# Editing a nanobody against secoisolariciresinol dehydrogenase

Target, secoisolariciresinol dehydrogenase from a flowering plant: MCCAVDFTVEKFGTLDIFVNNAGIAEGPSPDIRNVELSEFEKVFAVNVKGTFIGMKHAARIMIPQTKGSIVSVSSVASALGGLAPHGYTGSKYAIVGLTKNVAAELGLHGIRVNCVSPYAVATPLALAHLPEEERTEDAWVGFRAFAARNANLQGVELTSNDVADAVVYLSSDEARYISGVNLMVDGGFTSVNHLFRVFR

Starting nanobody: QGQLVESGGGLVQPGGSLRLSCADAGSLLNTLLMGWYRQAPGKERELVARIFSTGSIRYADFVKGRFTISRDNAKSTLYLQMNSLKPEDTAMYYCAKVILYAAGLAYSYWGQGTRVTVSA

Residues are numbered sequentially along each chain, not by an antibody convention. Every structure and outcome here is a computed view of the interface, not a laboratory measurement.

At the start, the nanobody's third binding loop, CDR3, lay across a largely nonpolar target surface that included Pro28, Leu83 to Pro85, Tyr88, Ala126 and Phe143. CDR1 rested against target Ala139, Gly142 and Phe146, while CDR2 faced the acidic target residues Glu134 and Asp138.

## Variant 1: L29D/R50Q

Predicted binding to the target under L29D/R50Q was improved over the start. Binder Leu29 had only grazed target Phe146 and Arg149, whereas Asp29 hydrogen-bonded to Arg149 through its own backbone, and its negative charge may have suited that neighbor. Binder Gln50 gave up the salt bridge that Arg50 had made with target Glu134. Nearby, binder Thr54 gained a hydrogen bond to target Asp138, and binder Arg58 to the backbone of target Glu133. The edits could not be credited separately, and both were carried forward.

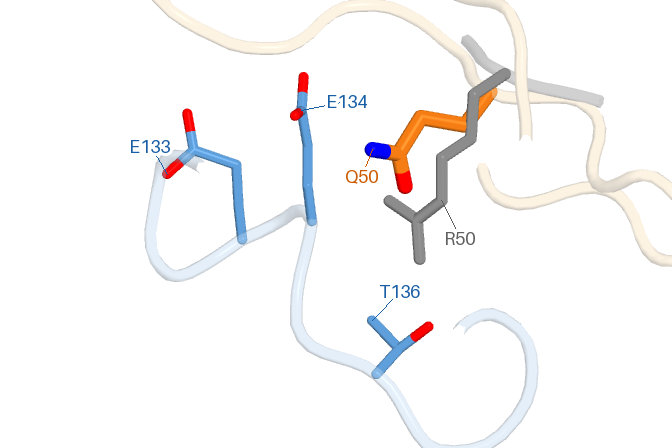
R50Q beside target Glu133, Glu134 and Thr136, with the old side chain gray, the new one orange and target residues blue. Throughout, dashed lines are the polar contacts of just the one model drawn; some don't hold up in repeat predictions, and the text doesn't count them.

## Variant 2: D29L/L33M

Modelled binding with D29L/L33M worsened against the best design so far. Restoring binder Leu29 removed the bond to target Arg149, while binder Met33 lay against target Glu134 as leucine had. Binder Thr54 and Ser56 also lost their hydrogen bonds to target Asp138. This was consistent with a useful Asp29, although the methionine could also have been responsible. Neither edit was kept.

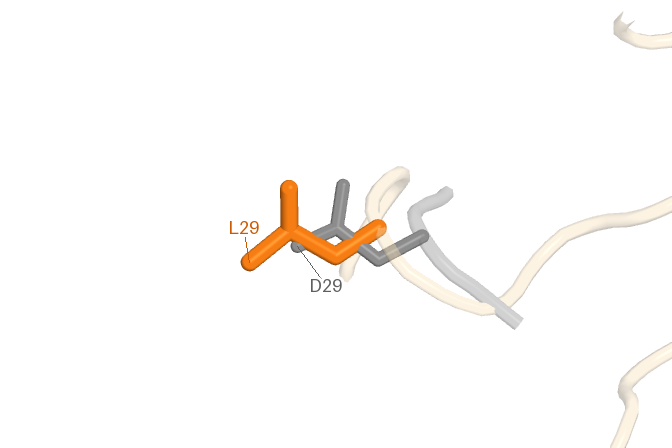
D29L, with no target residue near enough to be drawn.

## Variant 3: S108P

The S108P variant was expected to bind more tightly than the best design so far. Binder Ser108 had brushed target Leu130, Pro131 and Glu134; proline made similarly faint contact with target Pro28 and His129. Elsewhere, binder Gln50 gained a hydrogen bond and packing with target Glu134, although binder Ala102 lost its backbone bond to target Leu83. Proline restricts backbone rotation, so the benefit may have come from shaping the loop. The edit was kept.

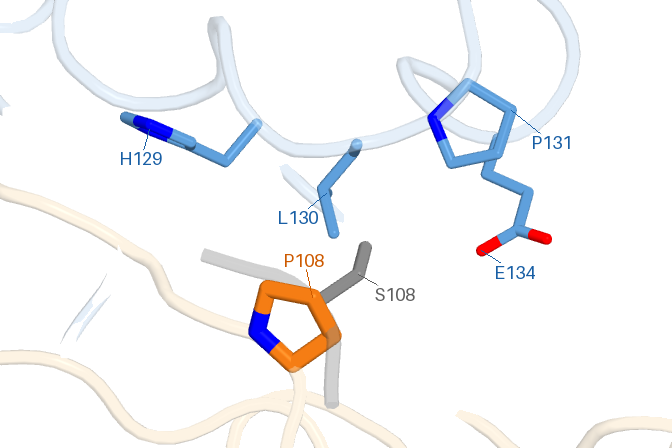
S108P with target His129, Leu130, Pro131 and Glu134.

## Variant 4: L32F

Under L32F, predicted binding was impaired. Binder Leu32 had rested on target Ala139 and Gly142, whereas the larger ring reached Gly142, Phe143 and Phe146. CDR3 gained backbone bonds, but binder Thr54 lost its hold on target Asp138, and binder Gln50 its packing against target Glu134. The extra bulk may have shifted the nanobody at CDR2's expense. Leucine stayed.

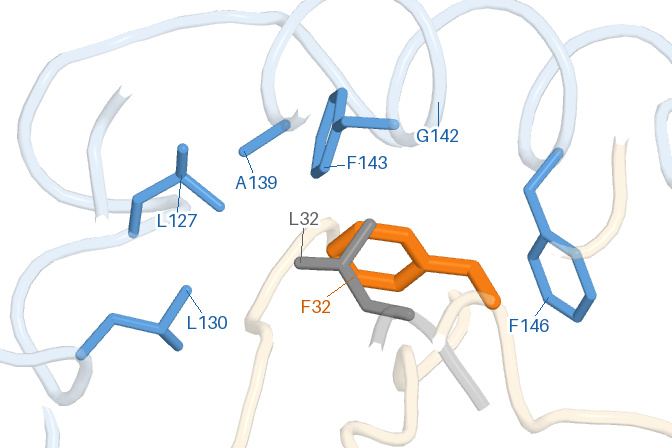
L32F among target Ala139, Gly142, Phe143 and Phe146.

## Variant 5: F52Y/L105F/Y107V

Computed binding with F52Y/L105F/Y107V improved. Binder Tyr52 retained the packing of phenylalanine and, now carrying a hydroxyl, added hydrogen bonds to target Thr136 and the Glu134 backbone. Binder Phe105 kept leucine's contacts with target Ala25 and Tyr88, and exchanged Leu125 for Ala84, Pro85 and Ala126, nonpolar partners suited to a ring.

The smaller binder Val107 still met target Gly27, Pro28 and His129, but lost tyrosine's contacts with Glu26 and Pro85. The backbone bond between binder Ala102 and target Leu83 returned. All three edits were carried forward, their individual contributions unresolved.

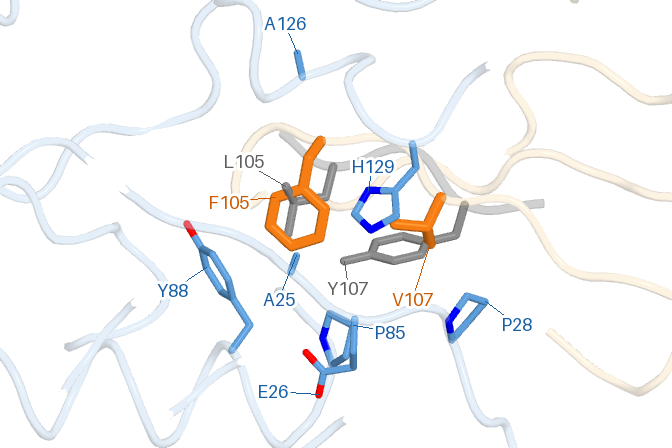
L105F/Y107V with target Ala25, Glu26, Pro28, Pro85, Tyr88, Ala126 and His129.

## Variant 6: S53V/R58L/G104Y

The S53V/R58L/G104Y variant was expected to bind far more weakly than the best design so far. Binder position 53 remained marginal, and Leu58 lost arginine's bond to the target Glu133 backbone. Where binder Gly104 had made little contact, tyrosine reached target Ser75, Val76, Tyr119 and Ala120 and formed new hydrogen bonds. Its neighbors suffered, however: binder Ala102 left target Phe189, and binder Ala103 lost its backbone bond to target Leu83. Accommodating the ring may have displaced the loop. The edits were dropped.

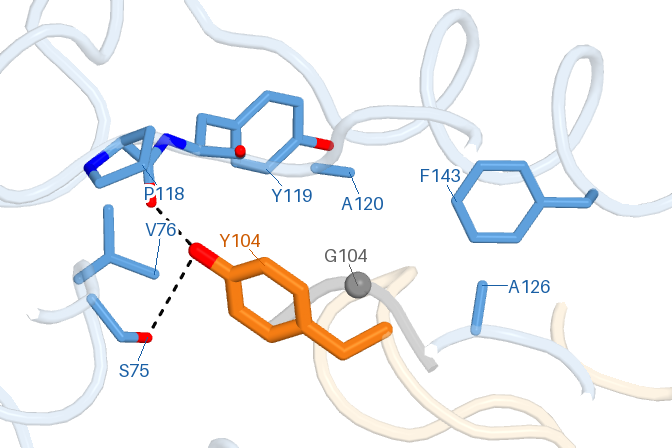
G104Y among target Ser75, Val76, Pro118, Tyr119 and Ala120.

## Variant 7: L32F/G104S/A106P

Predicted binding under L32F/G104S/A106P was severely impaired. The nanobody could not be placed reliably, leaving no new contacts to interpret. Binder Ala106 had shared a backbone hydrogen bond with target Ala126, and proline, which lacks an amide hydrogen, might have disturbed that pairing. L32F had also been unfavorable alone, so the cause remained open. None was kept.

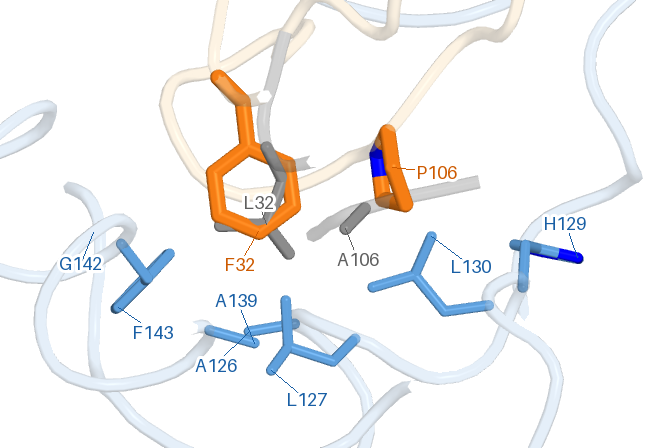
L32F/A106P with target Ala126, Leu130, Ala139, Gly142 and Phe143.

## Variant 8: T54Q/Y101F/A106D

With T54Q/Y101F/A106D, modelled binding worsened. Binder Gln54 bonded to the backbone of target Asp138 but lost threonine's packing against Asp138 and Val141. Binder Phe101 covered target Leu83 to Pro85 as tyrosine had. Binder Asp106 kept the backbone bond to target Ala126 and added hydrogen bonds along Ala128 to Leu130, while binder Tyr52 lost its bond to target Glu134. Looser CDR2 contacts, or the cost of stripping water from aspartate, may have outweighed the additions. The edits were set aside.

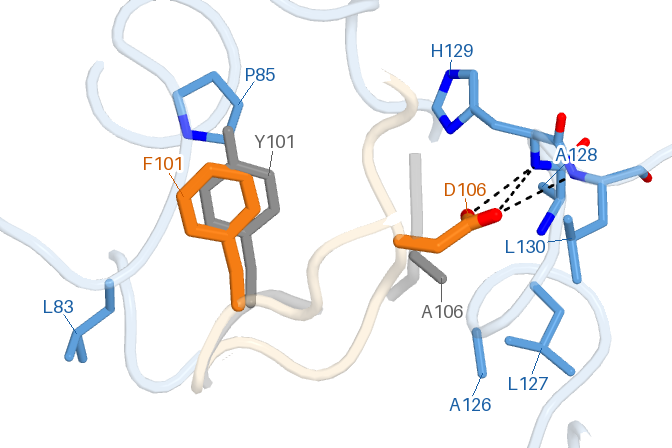
Y101F/A106D with target Leu83, Pro85 and Ala126 to Leu130.

## Variant 9: S53D/Y101T/Y109G

The S53D/Y101T/Y109G variant was expected to bind much more weakly than the best design so far. Binder Asp53, like serine, only skimmed the target. Binder Thr101 retained target Ala84 and Pro85 but no longer reached Leu83, and binder Gly109 lost tyrosine's contacts with target Pro28 and Pro30. Binder Phe105 gained contacts while CDR2 lost some. Aromatic rings pack well against proline, so removing both tyrosines plausibly contributed. Nothing was carried forward.

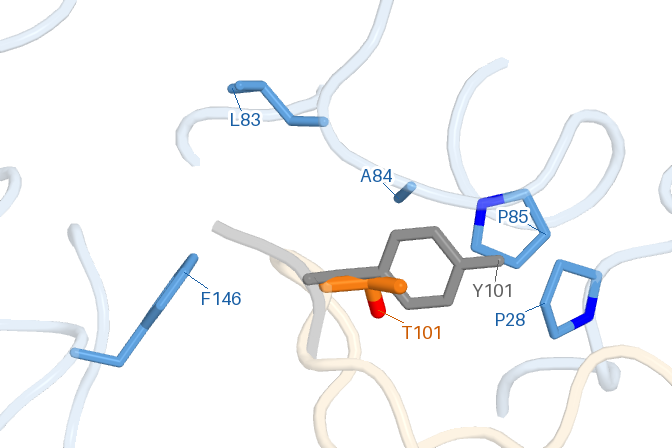
Y101T beside target Pro28, Leu83, Ala84, Pro85 and Phe146.

## Variant 10: S56Y/V98P

Computed binding under S56Y/V98P was greatly impaired, and no dependable bound arrangement emerged. Binder Ser56 had hydrogen-bonded to target Asp138, and binder Val98 had rested against target Leu130. Tyrosine might have crowded the former contact, or proline distorted the base of CDR3, but neither idea could be checked. Both edits were discarded.

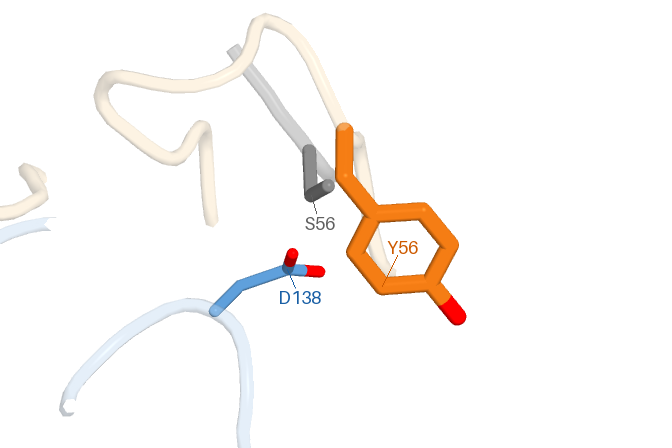
S56Y beside target Asp138.

## Variant 11: A102S/A106L

Predicted binding with A102S/A106L worsened sharply. Binder Ser102 still touched target Leu83, but lacked alanine's backbone bond to it and its contact with target Phe189. Binder Leu106 gained packing against target Ala126, Leu127 and Leu130 and a bond to His129, while losing the backbone pairing with Ala126. Added polarity at one position and bulk at the other may have unseated CDR3. Both alanines stayed.

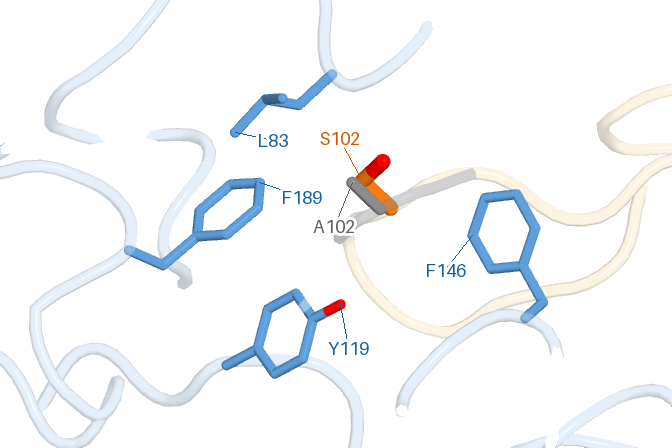
A102S among target Leu83, Tyr119, Phe146 and Phe189.

## Variant 12: G104A

The G104A variant was expected to bind far more weakly than the best design so far. Binder Ala104, like glycine, made only glancing contacts, including with target Ala126 and Phe143, so the contacts did not explain the loss. Glycine can adopt backbone angles that are costly for other residues, and the loop may have needed them. That inference also fitted the variants containing G104Y and G104S. Glycine was retained.

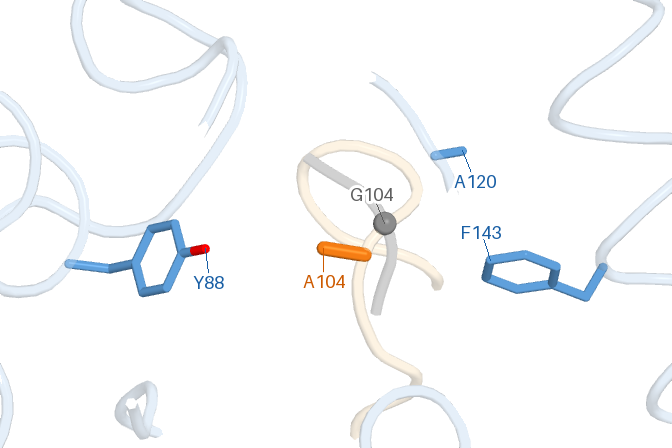
G104A with target Tyr88, Ala120 and Phe143.

## Variant 13: F105E

Under F105E, modelled binding was impaired. Binder Phe105 had nestled among target Ala25, Ala84, Pro85, Tyr88 and Ala126. Glutamate replaced that packing with a hydrogen bond to the Ala25 backbone, probably poor compensation for putting a charge in nonpolar surroundings. The edit was dropped.

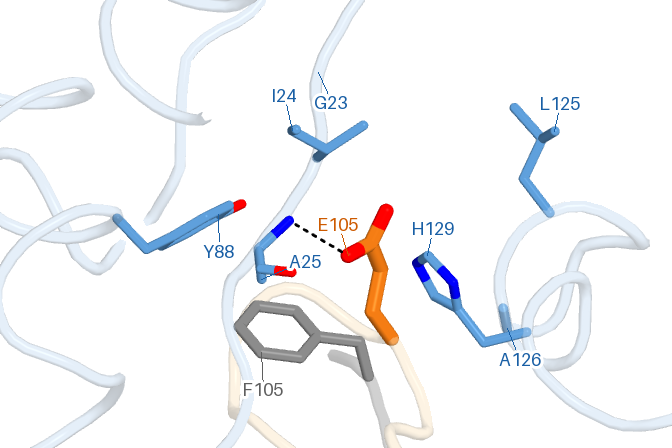
F105E near target Ala25, Tyr88, Leu125 and Ala126.

## Variant 14: Y101L/A102Y/G104M

Computed binding with Y101L/A102Y/G104M worsened greatly. Of tyrosine's partners, binder Leu101 kept only target Pro85. Binder Tyr102 lay against target Leu83 and Ala84 but lost the Leu83 backbone bond and the Phe189 contact. Binder Met104 found no firm contact despite its length. Losing glycine might have sufficed, given G104A, although the other edits could have contributed. None was retained.

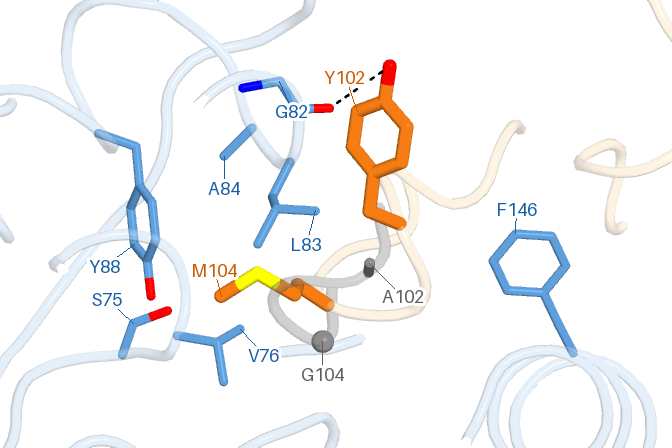
A102Y/G104M with target Ser75, Val76, Leu83, Ala84 and Tyr88.

## Variant 15: A103L/A106F

The A103L/A106F variant was expected to bind much less tightly than the best design so far. The binder alanines had made backbone bonds to target Leu83 and Ala126, respectively, and both bonds disappeared. Instead, binder Leu103 met target Tyr119 and Ala120, and binder Phe106 met target Leu127, Leu130 and Phe143. Binder Tyr101 also slipped off target Leu83 and Ala84. New hydrophobic contacts apparently could not replace a close backbone fit, and the edits were discarded.

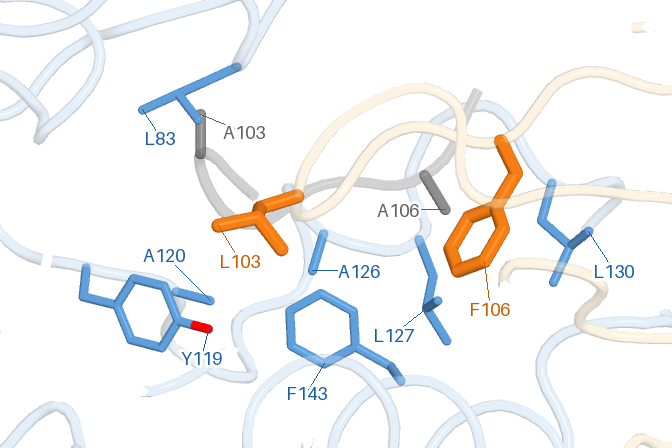
A103L/A106F among target Leu83, Tyr119, Ala120, Ala126, Leu127, Leu130 and Phe143.

## Variant 16: A103M

Predicted binding under A103M was impaired. Binder Met103 reached target Ala84 and Tyr88 but lost alanine's backbone bond to Leu83. Binder Ala102 switched its backbone bond from target Leu83 to Ala120, and binder Phe105 lost target Ala84 and Pro85. The longer side chain may have competed for space with its own loop. Alanine stayed.

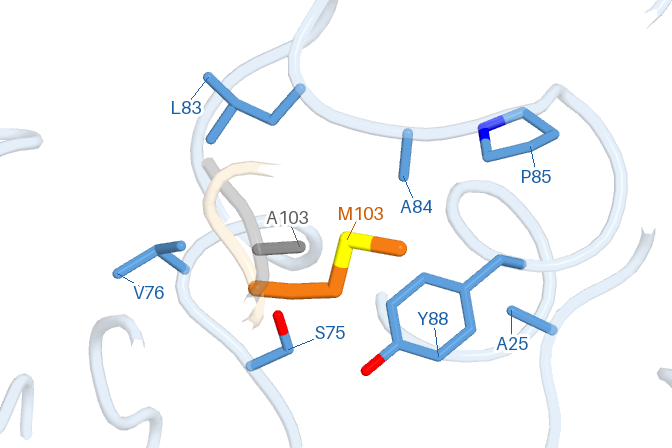
A103M beside target Leu83, Ala84, Pro85 and Tyr88.

## The resulting design

The best design overall was variant 5, carrying L29D/R50Q/F52Y/L105F/Y107V/S108P. Its predicted binding was far better than that of the start, and its interface was modelled with confidence.

Final sequence: QGQLVESGGGLVQPGGSLRLSCADAGSLDNTLLMGWYRQAPGKERELVAQIYSTGSIRYADFVKGRFTISRDNAKSTLYLQMNSLKPEDTAMYYCAKVILYAAGFAVPYWGQGTRVTVSA

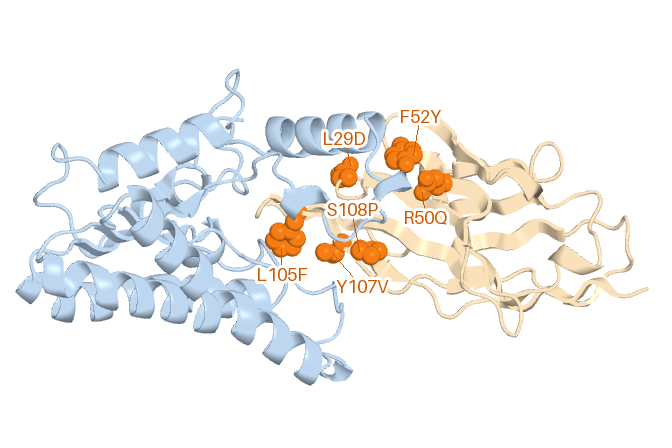
The final complex, with the target pale blue, the binder pale orange and side chains that differ from the start as orange spheres.

## What this target wants from a binder

The predictions favored a CDR3 with a small-residue center flanked by larger hydrophobic side chains. Binder Ala102 and Ala103 paired their backbones with target Leu83, and binder Ala106 with target Ala126. At binder Gly104, even an added methyl group was very costly. Around these, binder Leu100 covered target Phe143 and Phe146, binder Tyr101 and Phe105 covered the patch around target Pro85, and binder Tyr109 met target Pro28 and Pro30. Binder Pro108 helped on its own, possibly by shaping the loop.

Against target Glu133 to Asp138, the favored design offered hydrogen-bonding side chains: Tyr37, Gln50, Tyr52, Thr54, Ser56 and Arg58. It also placed Asp29 by target Arg149. Support for these came from contacts and combined edits, so each is less certain individually.

The predictions argued against replacing binder Gly104, enlarging Leu32 or Ala103, or putting an acid at position 105. Every combination that replaced Tyr101, Ala102 or Ala106 also fared worse. New contacts often failed to help when the loop's existing fit was disturbed.